Researcher: The surface this minibinder covers, on a bacterial Rrf2 family transcriptional regulator, is largely helical, with arginines among nonpolar side chains.

The target is: MAISSRFSVAVHILSLLEISKNERLTSEIIASSVNTNSVVVRRIMGMLNKAGIIITSPGVAGARISRPISTITLLDVYLAVEVEQQDHLFTIHDKANPQCLVGKNIQHTLEQRFIQAQRAMEMELSQVTIEQIVADLLIQDSDISTYPFK

The starting binder is: GRAERRRLYREYRAAKEAQIRGDYDYMKDHPELLEQFGFTAEEMAALTFEDDLDDMWKTAPESFEDWLAEQ

Computed backbone of the complex, before any changes:
Amino acid sequence: MAISSRFSVAVHILSLLEISKNERLTSEIIASSVNTNSVVVRRIMGMLNKAGIIITSPGVAGARISRPISTITLLDVYLAVEVEQQDHLFTIHDKANPQCLVGKNIQHTLEQRFIQAQRAMEMELSQVTIEQIVADLLIQDSDISTYPFK
Amino acid sequence: GRAERRRLYREYRAAKEAQIRGDYDYMKDHPELLEQFGFTAEEMAALTFEDDLDDMWKTAPESFEDWLAEQ
């Protein structure tokens, strides 16, 4: 399975909520920015809400980010939306032939190396905040007033 | 007054439910919409209309007041 883009959509949602925090963005408006069906956006927002990264208020349109974006890392977002992959980024085949030196030992031999590779990826994600992502977006174009979507 | 506002609120709720039903039915006919973002067949099969409607209410629908202002 390819690494999914639901993680990047989650980051897109949070960036849009921060940049347009003085506006009440519905899931339909966010879906227009992502250019996808709003069901996709609602599912991902539900995961972010369950993880406590966004919150909603009764009777108020628009979710908001629950805490300062300097405290939300890319790892936090990854763990919120990639629940099945957070323990096992790499899978190893099982039931290899134990009468073969390689078959007997391949799972144990690869396991620690795959765990270390996943930890390295997670370490990199933990060093980047949503604040940094938003700052990088605004560096690309500092006048967002010319865009139809903010 | 109050009777008209209650009728309009029921209309608002019905309109949102109809919108979500259309989106949900379209998604069920086009599973690639979720698949391209890494949702598994199991995740997609578990998603009911009632789940999607709940997600809509939890994740920032247009408010009744905003909807009403557009009528």

Modeller: All structures here are generated by a model, and the effects on binding are predicted from them, not measured. Each variant alters the template, the best binder so far.

Researcher: Binder Tyr24 only grazes target Val39. What does Tyr24Arg do?

Modeller: The modelled interaction gets weaker. Arg24 finds no steady partner, and binder Asp52 loses its salt bridge to target Arg42. Extra positive charge may suit this surface poorly.

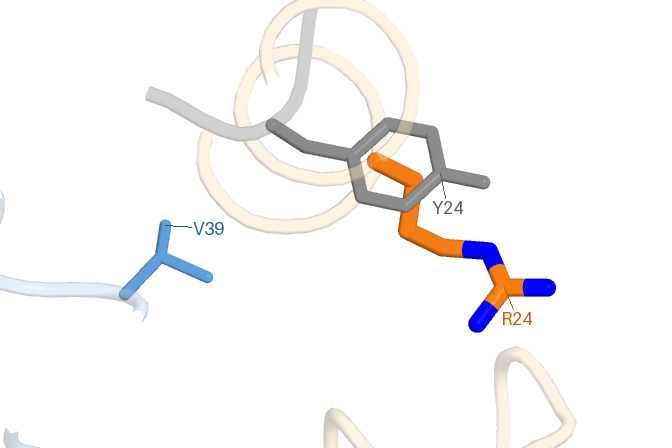
Tyr24Arg near target Val39, with the old side chain gray, the new orange and target residues blue. Each close-up shows one of several predicted models, with close polar atoms joined by dashes; a bond that most other predictions lack is treated as absent in the text.

Researcher: And Leu34Tyr + Phe39Tyr? Leu34 rests on target Val40, and Phe39 on target Arg6, Arg43, Ile44 and Met47.

Modeller: The modelled interface deteriorates. The binder cannot be placed reliably, so new contacts are unknown. Burying either hydroxyl might be costly.

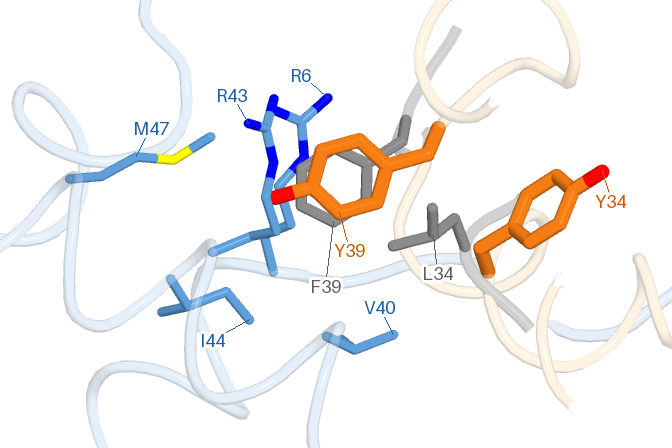
Leu34Tyr + Phe39Tyr with target Arg6, Val40, Arg43, Ile44 and Met47.

Researcher: Asp55 touches target Arg42 and pairs with target Arg43, while Ala60 meets target Gly62. What about Asp55Asn + Ala60Ser?

Modeller: The modelled interaction gets stronger, making this the template. Asn55 stays against Arg42 but gives up the salt bridge. Ser60 touches target Thr26 and hydrogen-bonds to target Ser27, a plausible benefit, though neither swap is isolated.

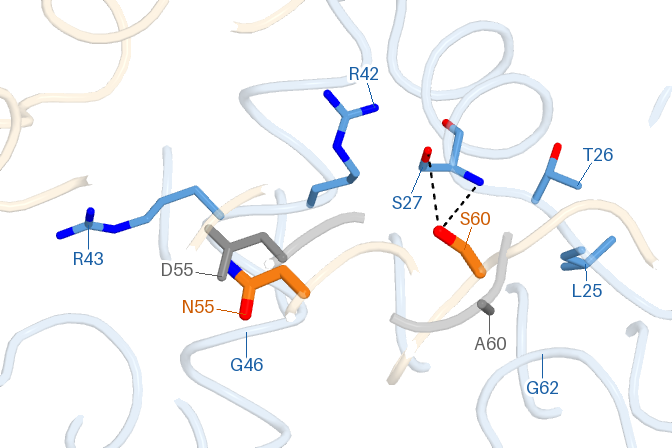
Asp55Asn + Ala60Ser with target Thr26, Ser27, Arg42 and Arg43.

Researcher: Thr59Ala + Ser60Asp replaces that serine and Thr59, which touches target Met45 and shares a backbone hydrogen bond with target Ala63. What happens?

Modeller: Binding is less likely, by the model. Ala59 keeps Met45 but loses the backbone bond. Asp60 retains the serine's contacts but brings negative charge near target Glu28. Either could hurt.

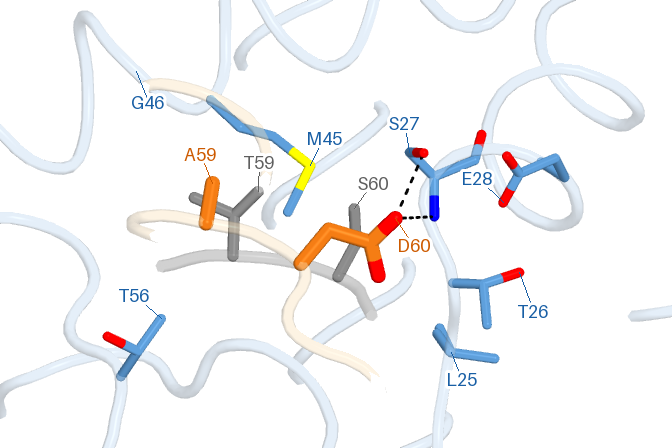
Thr59Ala + Ser60Asp with target Ser27, Glu28 and Met45.

Researcher: What of Asp52Ile, at the salt bridge to target Arg42?

Modeller: The modelled interface deteriorates sharply. Ile52 makes no lasting contact, and hydrogen bonds to target Glu28 and Ala63 disappear elsewhere. The charge pair probably helps position the binder.

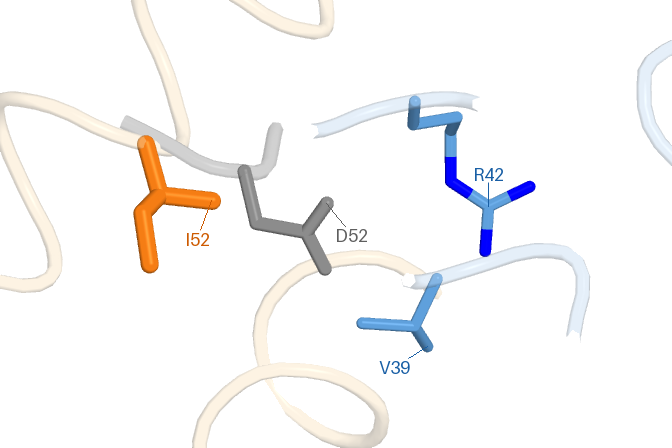
Asp52Ile beside target Val39 and Arg42.

Researcher: Leu47, in a binder loop, lies against target Arg43. How does Leu47Tyr fare?

Modeller: The modelled interface improves, and the swap is kept. Tyr47 also lies against Arg43, which gains a hydrogen bond to the backbone of binder Glu43. A ring may offer arginine a broader surface.

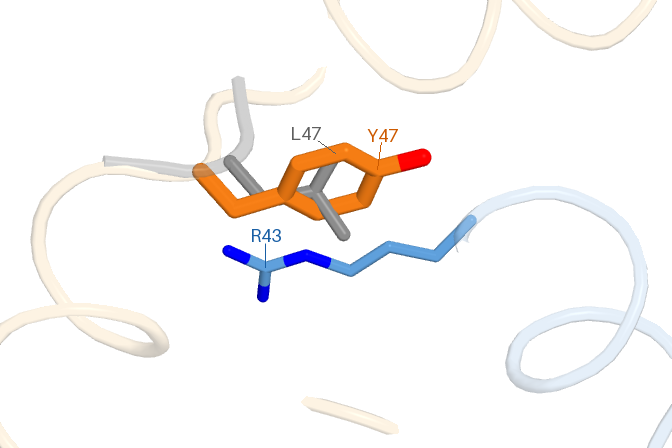
Leu47Tyr beside target Arg43.

Researcher: And Phe39Leu, in the loop contacting target Arg6, Arg43 and Met47?

Modeller: This variant is less likely to bind, by the model. Leu39 reaches only target Val40, suggesting that it is too small to span the ring's site.

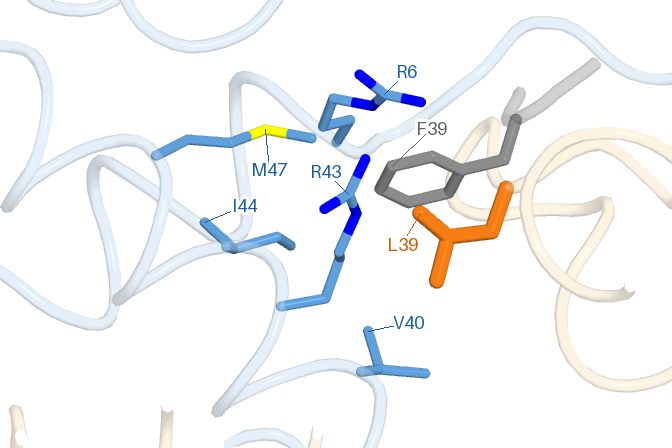
Phe39Leu with target Arg6, Val40, Arg43 and Met47.

Researcher: Asn55 now just brushes target Arg42, Arg43 and Gly46, and Lys58's backbone hydrogen-bonds to target Thr56. What does Asn55Asp + Lys58Pro do?

Modeller: The modelled interaction gets much weaker. The binder shifts, with Asp55 against Gly46 and binder Pro58 scarcely reaching the target's own Pro58. Proline may distort the binder's fourth helix, but the two effects cannot be separated.

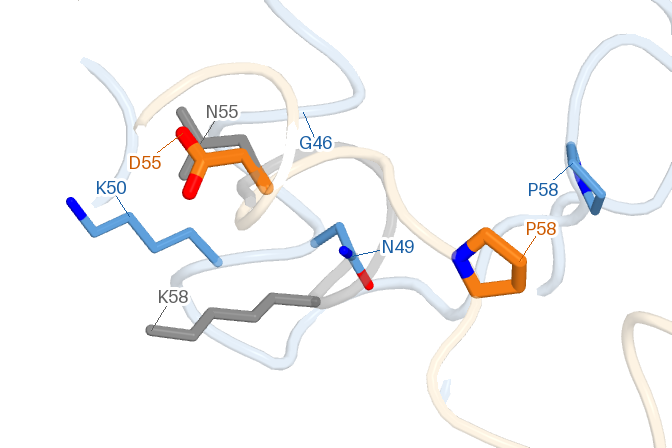
Asn55Asp + Lys58Pro near target Gly46 and Pro58, with the old binder overlaid on the new pose.

Researcher: Phe37 nestles among target Ser5, Arg6, Val9, Thr36 and Val40, and Asp52 pairs with target Arg42. What about Phe37His + Asp52Lys?

Modeller: By the model, binding becomes far less likely. His37 keeps Val40 and forms hydrogen bonds, including to Ser5 and Thr36, while Lys52 puts positive charge beside Arg42. Lost nonpolar packing and repulsion may both contribute.

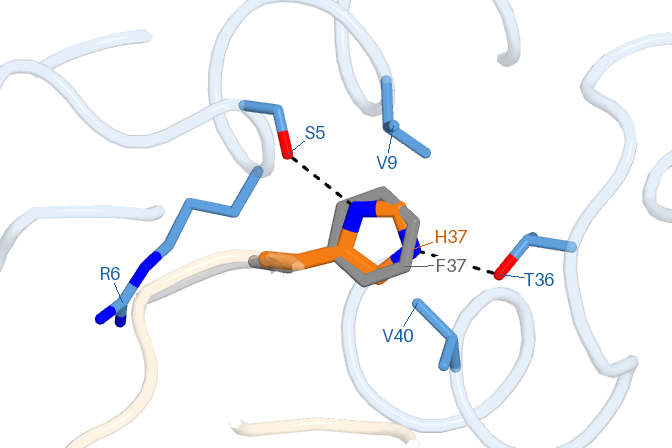
Phe37His among target Ser5, Arg6, Val9, Thr36 and Val40.

Researcher: And Leu33Thr, where the binder's second helix meets target Asn37?

Modeller: The modelled interaction is essentially unchanged, so Leu33 stays. Threonine also touches Asn37, suggesting a tolerant position.

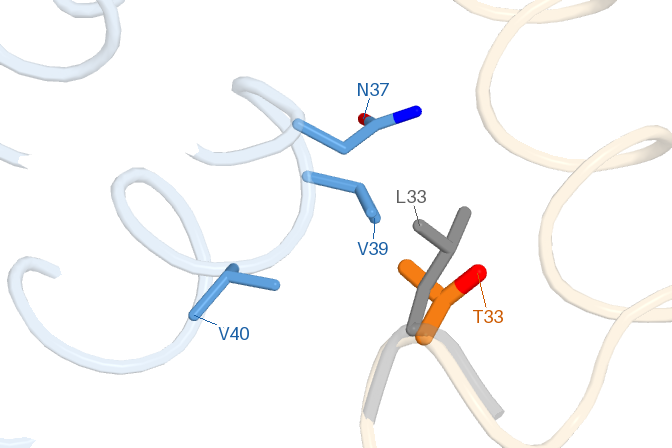
Leu33Thr near target Asn37, Val39 and Val40.

Researcher: Tyr47 leans on target Arg43, while Glu62 hardly reaches target Thr26. What comes of Tyr47Leu + Glu62Ile?

Modeller: The modelled interface deteriorates. Leu47 still meets Arg43, and Ile62 only skims target Thr26 and Ala61. Losing the ring is the likelier cause, given the earlier single swap at 47.

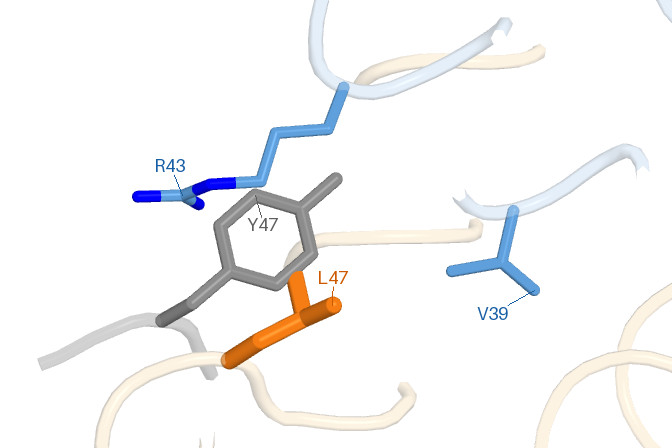
Tyr47Leu with target Val39 and Arg43.

Researcher: Asp23, in the binder's first helix, pairs with target Arg42 but sits near the negative target Glu28. Does Asp23Asn matter?

Modeller: Binding is about as likely, by the model, and the template stands. Asn23 hydrogen-bonds to target Asn37, Ser38, Arg42 and the Val39 backbone. These bonds and reduced repulsion may offset the lost salt bridge.

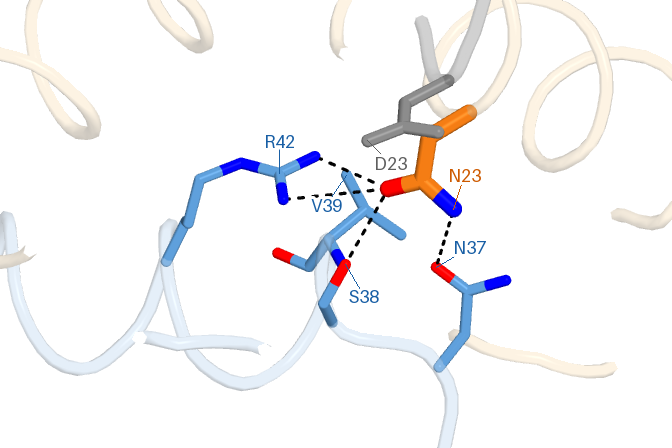
Asp23Asn with target Asn37, Ser38, Val39 and Arg42.

Researcher: What about Phe39Thr + Tyr47His? Both old rings contact target Arg43, and Phe39 also meets target Arg6 and Met47.

Modeller: The modelled interaction becomes far weaker. Neither replacement holds a contact, and the binder moves. Smaller, polar side chains probably cannot cover this patch.

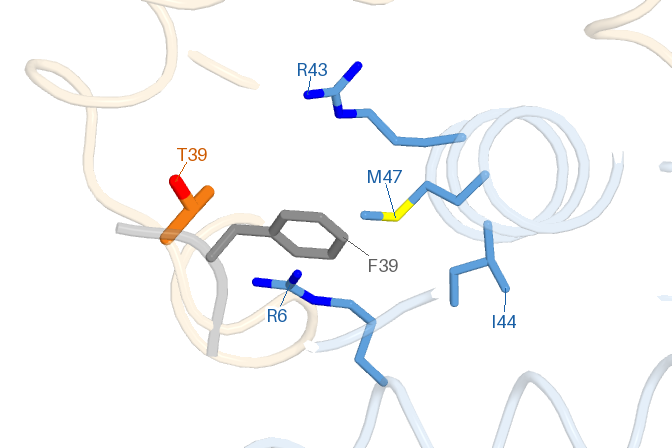
Phe39Thr with target Arg6, Arg43, Ile44 and Met47.

Researcher: With Tyr47 on target Arg43 and Ser60 on target Thr26, how does Tyr47Trp + Ser60Leu do?

Modeller: It is less likely to bind, by the model. Trp47 keeps Arg43 and Leu60 reaches target Leu25, Thr26 and Gly62, but binder Phe39 loses Arg43. Added bulk at either site may disturb the fit.

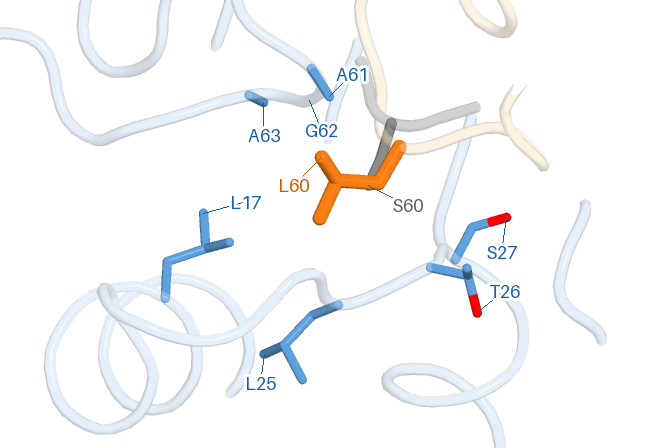
Ser60Leu with target Leu25, Thr26 and Gly62.

Researcher: And Glu62Leu, at that faint loop contact with target Thr26?

Modeller: The modelled interface holds about level, and Glu62 remains. Leu62 has no stable partner, so this position seems peripheral.

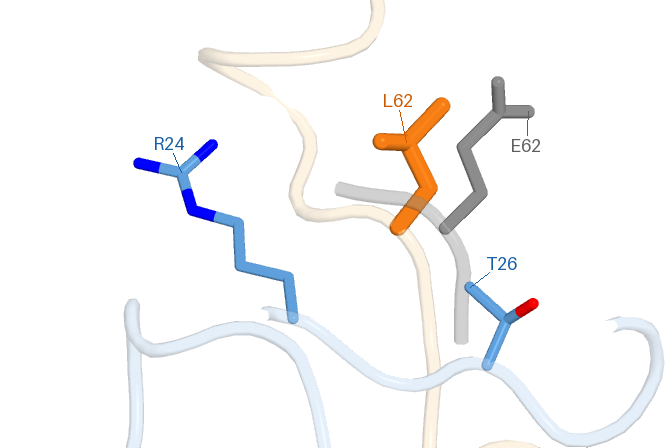
Glu62Leu near target Arg24 and Thr26.

Researcher: Leu34, in the binder's second helix, touches target Val40. What does Leu34Phe do?

Modeller: The modelled interaction gets stronger, and Phe34 joins the template. It spreads across target Val39, Val40 and Arg43, probably covering more nonpolar surface, without the hydroxyl of the earlier tyrosine.

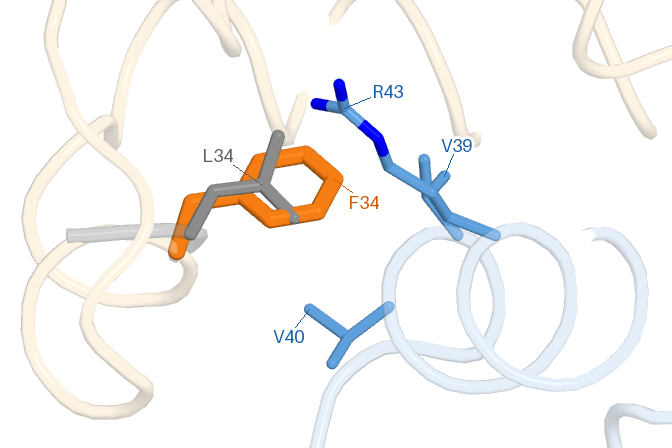
Leu34Phe with target Val39, Val40 and Arg43.

Researcher: Thr59 contacts target Met45 and the Ala63 backbone, and Ser60 now touches target Thr26, Ser27 and Met45. What about Thr59Leu + Ser60Thr?

Modeller: The modelled interface improves, so both swaps carry forward. Those contacts persist, Leu59 adds packing against target Asn49 and Ala63, and binder Asn55 hydrogen-bonds to the backbone of target Arg42. Leucine's reach may help, though Thr60 could share the credit.

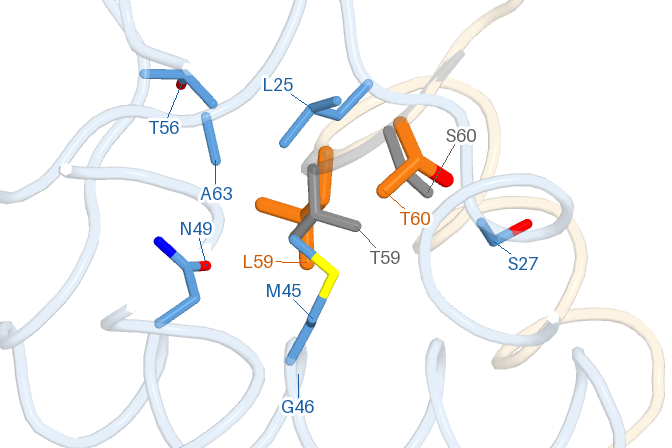
Thr59Leu + Ser60Thr with target Ser27, Met45, Asn49 and Ala63.

Researcher: And Asp23Glu + Gln36His? Asp23 pairs with target Arg42 near target Glu28, and Gln36's backbone hydrogen-bonds to target Ser5.

Modeller: The modelled interaction hardly changes, and neither swap is kept. Glu23 preserves both the attraction and the repulsion, while His36 only grazes Ser5, suggesting that bond matters little.

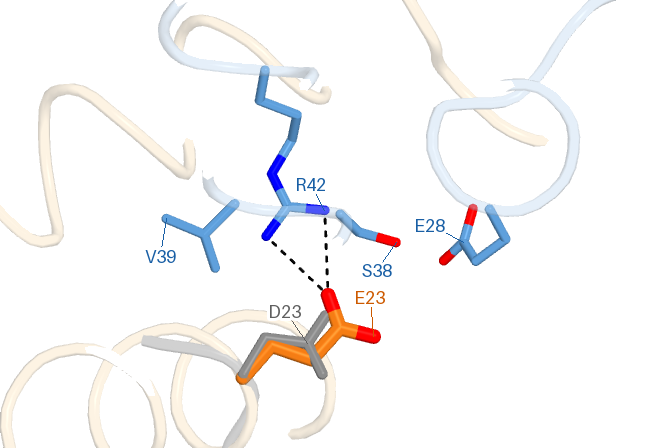
Asp23Glu with target Glu28 and Arg42.

Researcher: Which design is best overall?

Modeller: The one carrying Leu34Phe + Leu47Tyr + Asp55Asn + Thr59Leu + Ala60Thr. Its interface is confidently predicted, and by the model it is far more likely to bind than the starting binder.

Its sequence is: GRAERRRLYREYRAAKEAQIRGDYDYMKDHPELFEQFGFTAEEMAAYTFEDDLDNMWKLTPESFEDWLAEQ

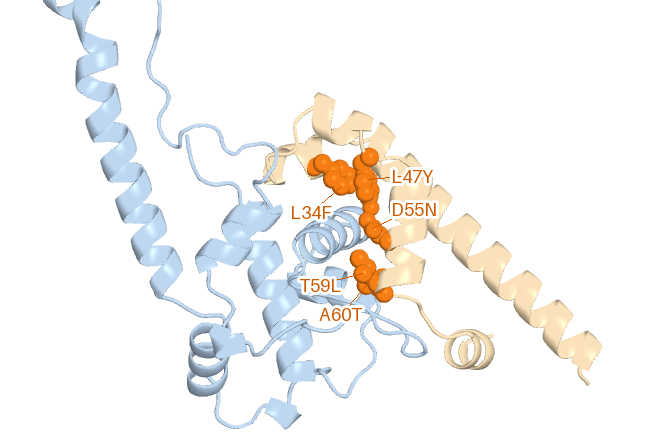
The final complex, with the target pale blue, the binder pale orange and changed side chains as orange spheres.

Researcher: What does this target want from a binder?

Modeller: The predictions favor aromatic rings over the target's Arg6, Val9, Val39, Val40, Arg43 and Met47: phenylalanine at binder positions 34, 37 and 39, and tyrosine at 47. They also favor Asp52 opposite target Arg42. Binder Asn55 beside that arginine, Leu59 against target Met45, and a small hydroxyl-bearing residue at 60 near target Ser27 look useful, though the evidence, as for Phe37, comes from paired swaps. Binder positions 23, 33, 36 and 62 appear more forgiving.

The predictions argue against shrinking Phe39, removing the negative charge at 52 or placing arginine at 24. Less certainly, they disfavor proline at 58, tyrosines at 34 and 39 together, and an acidic or bulky side chain at 60.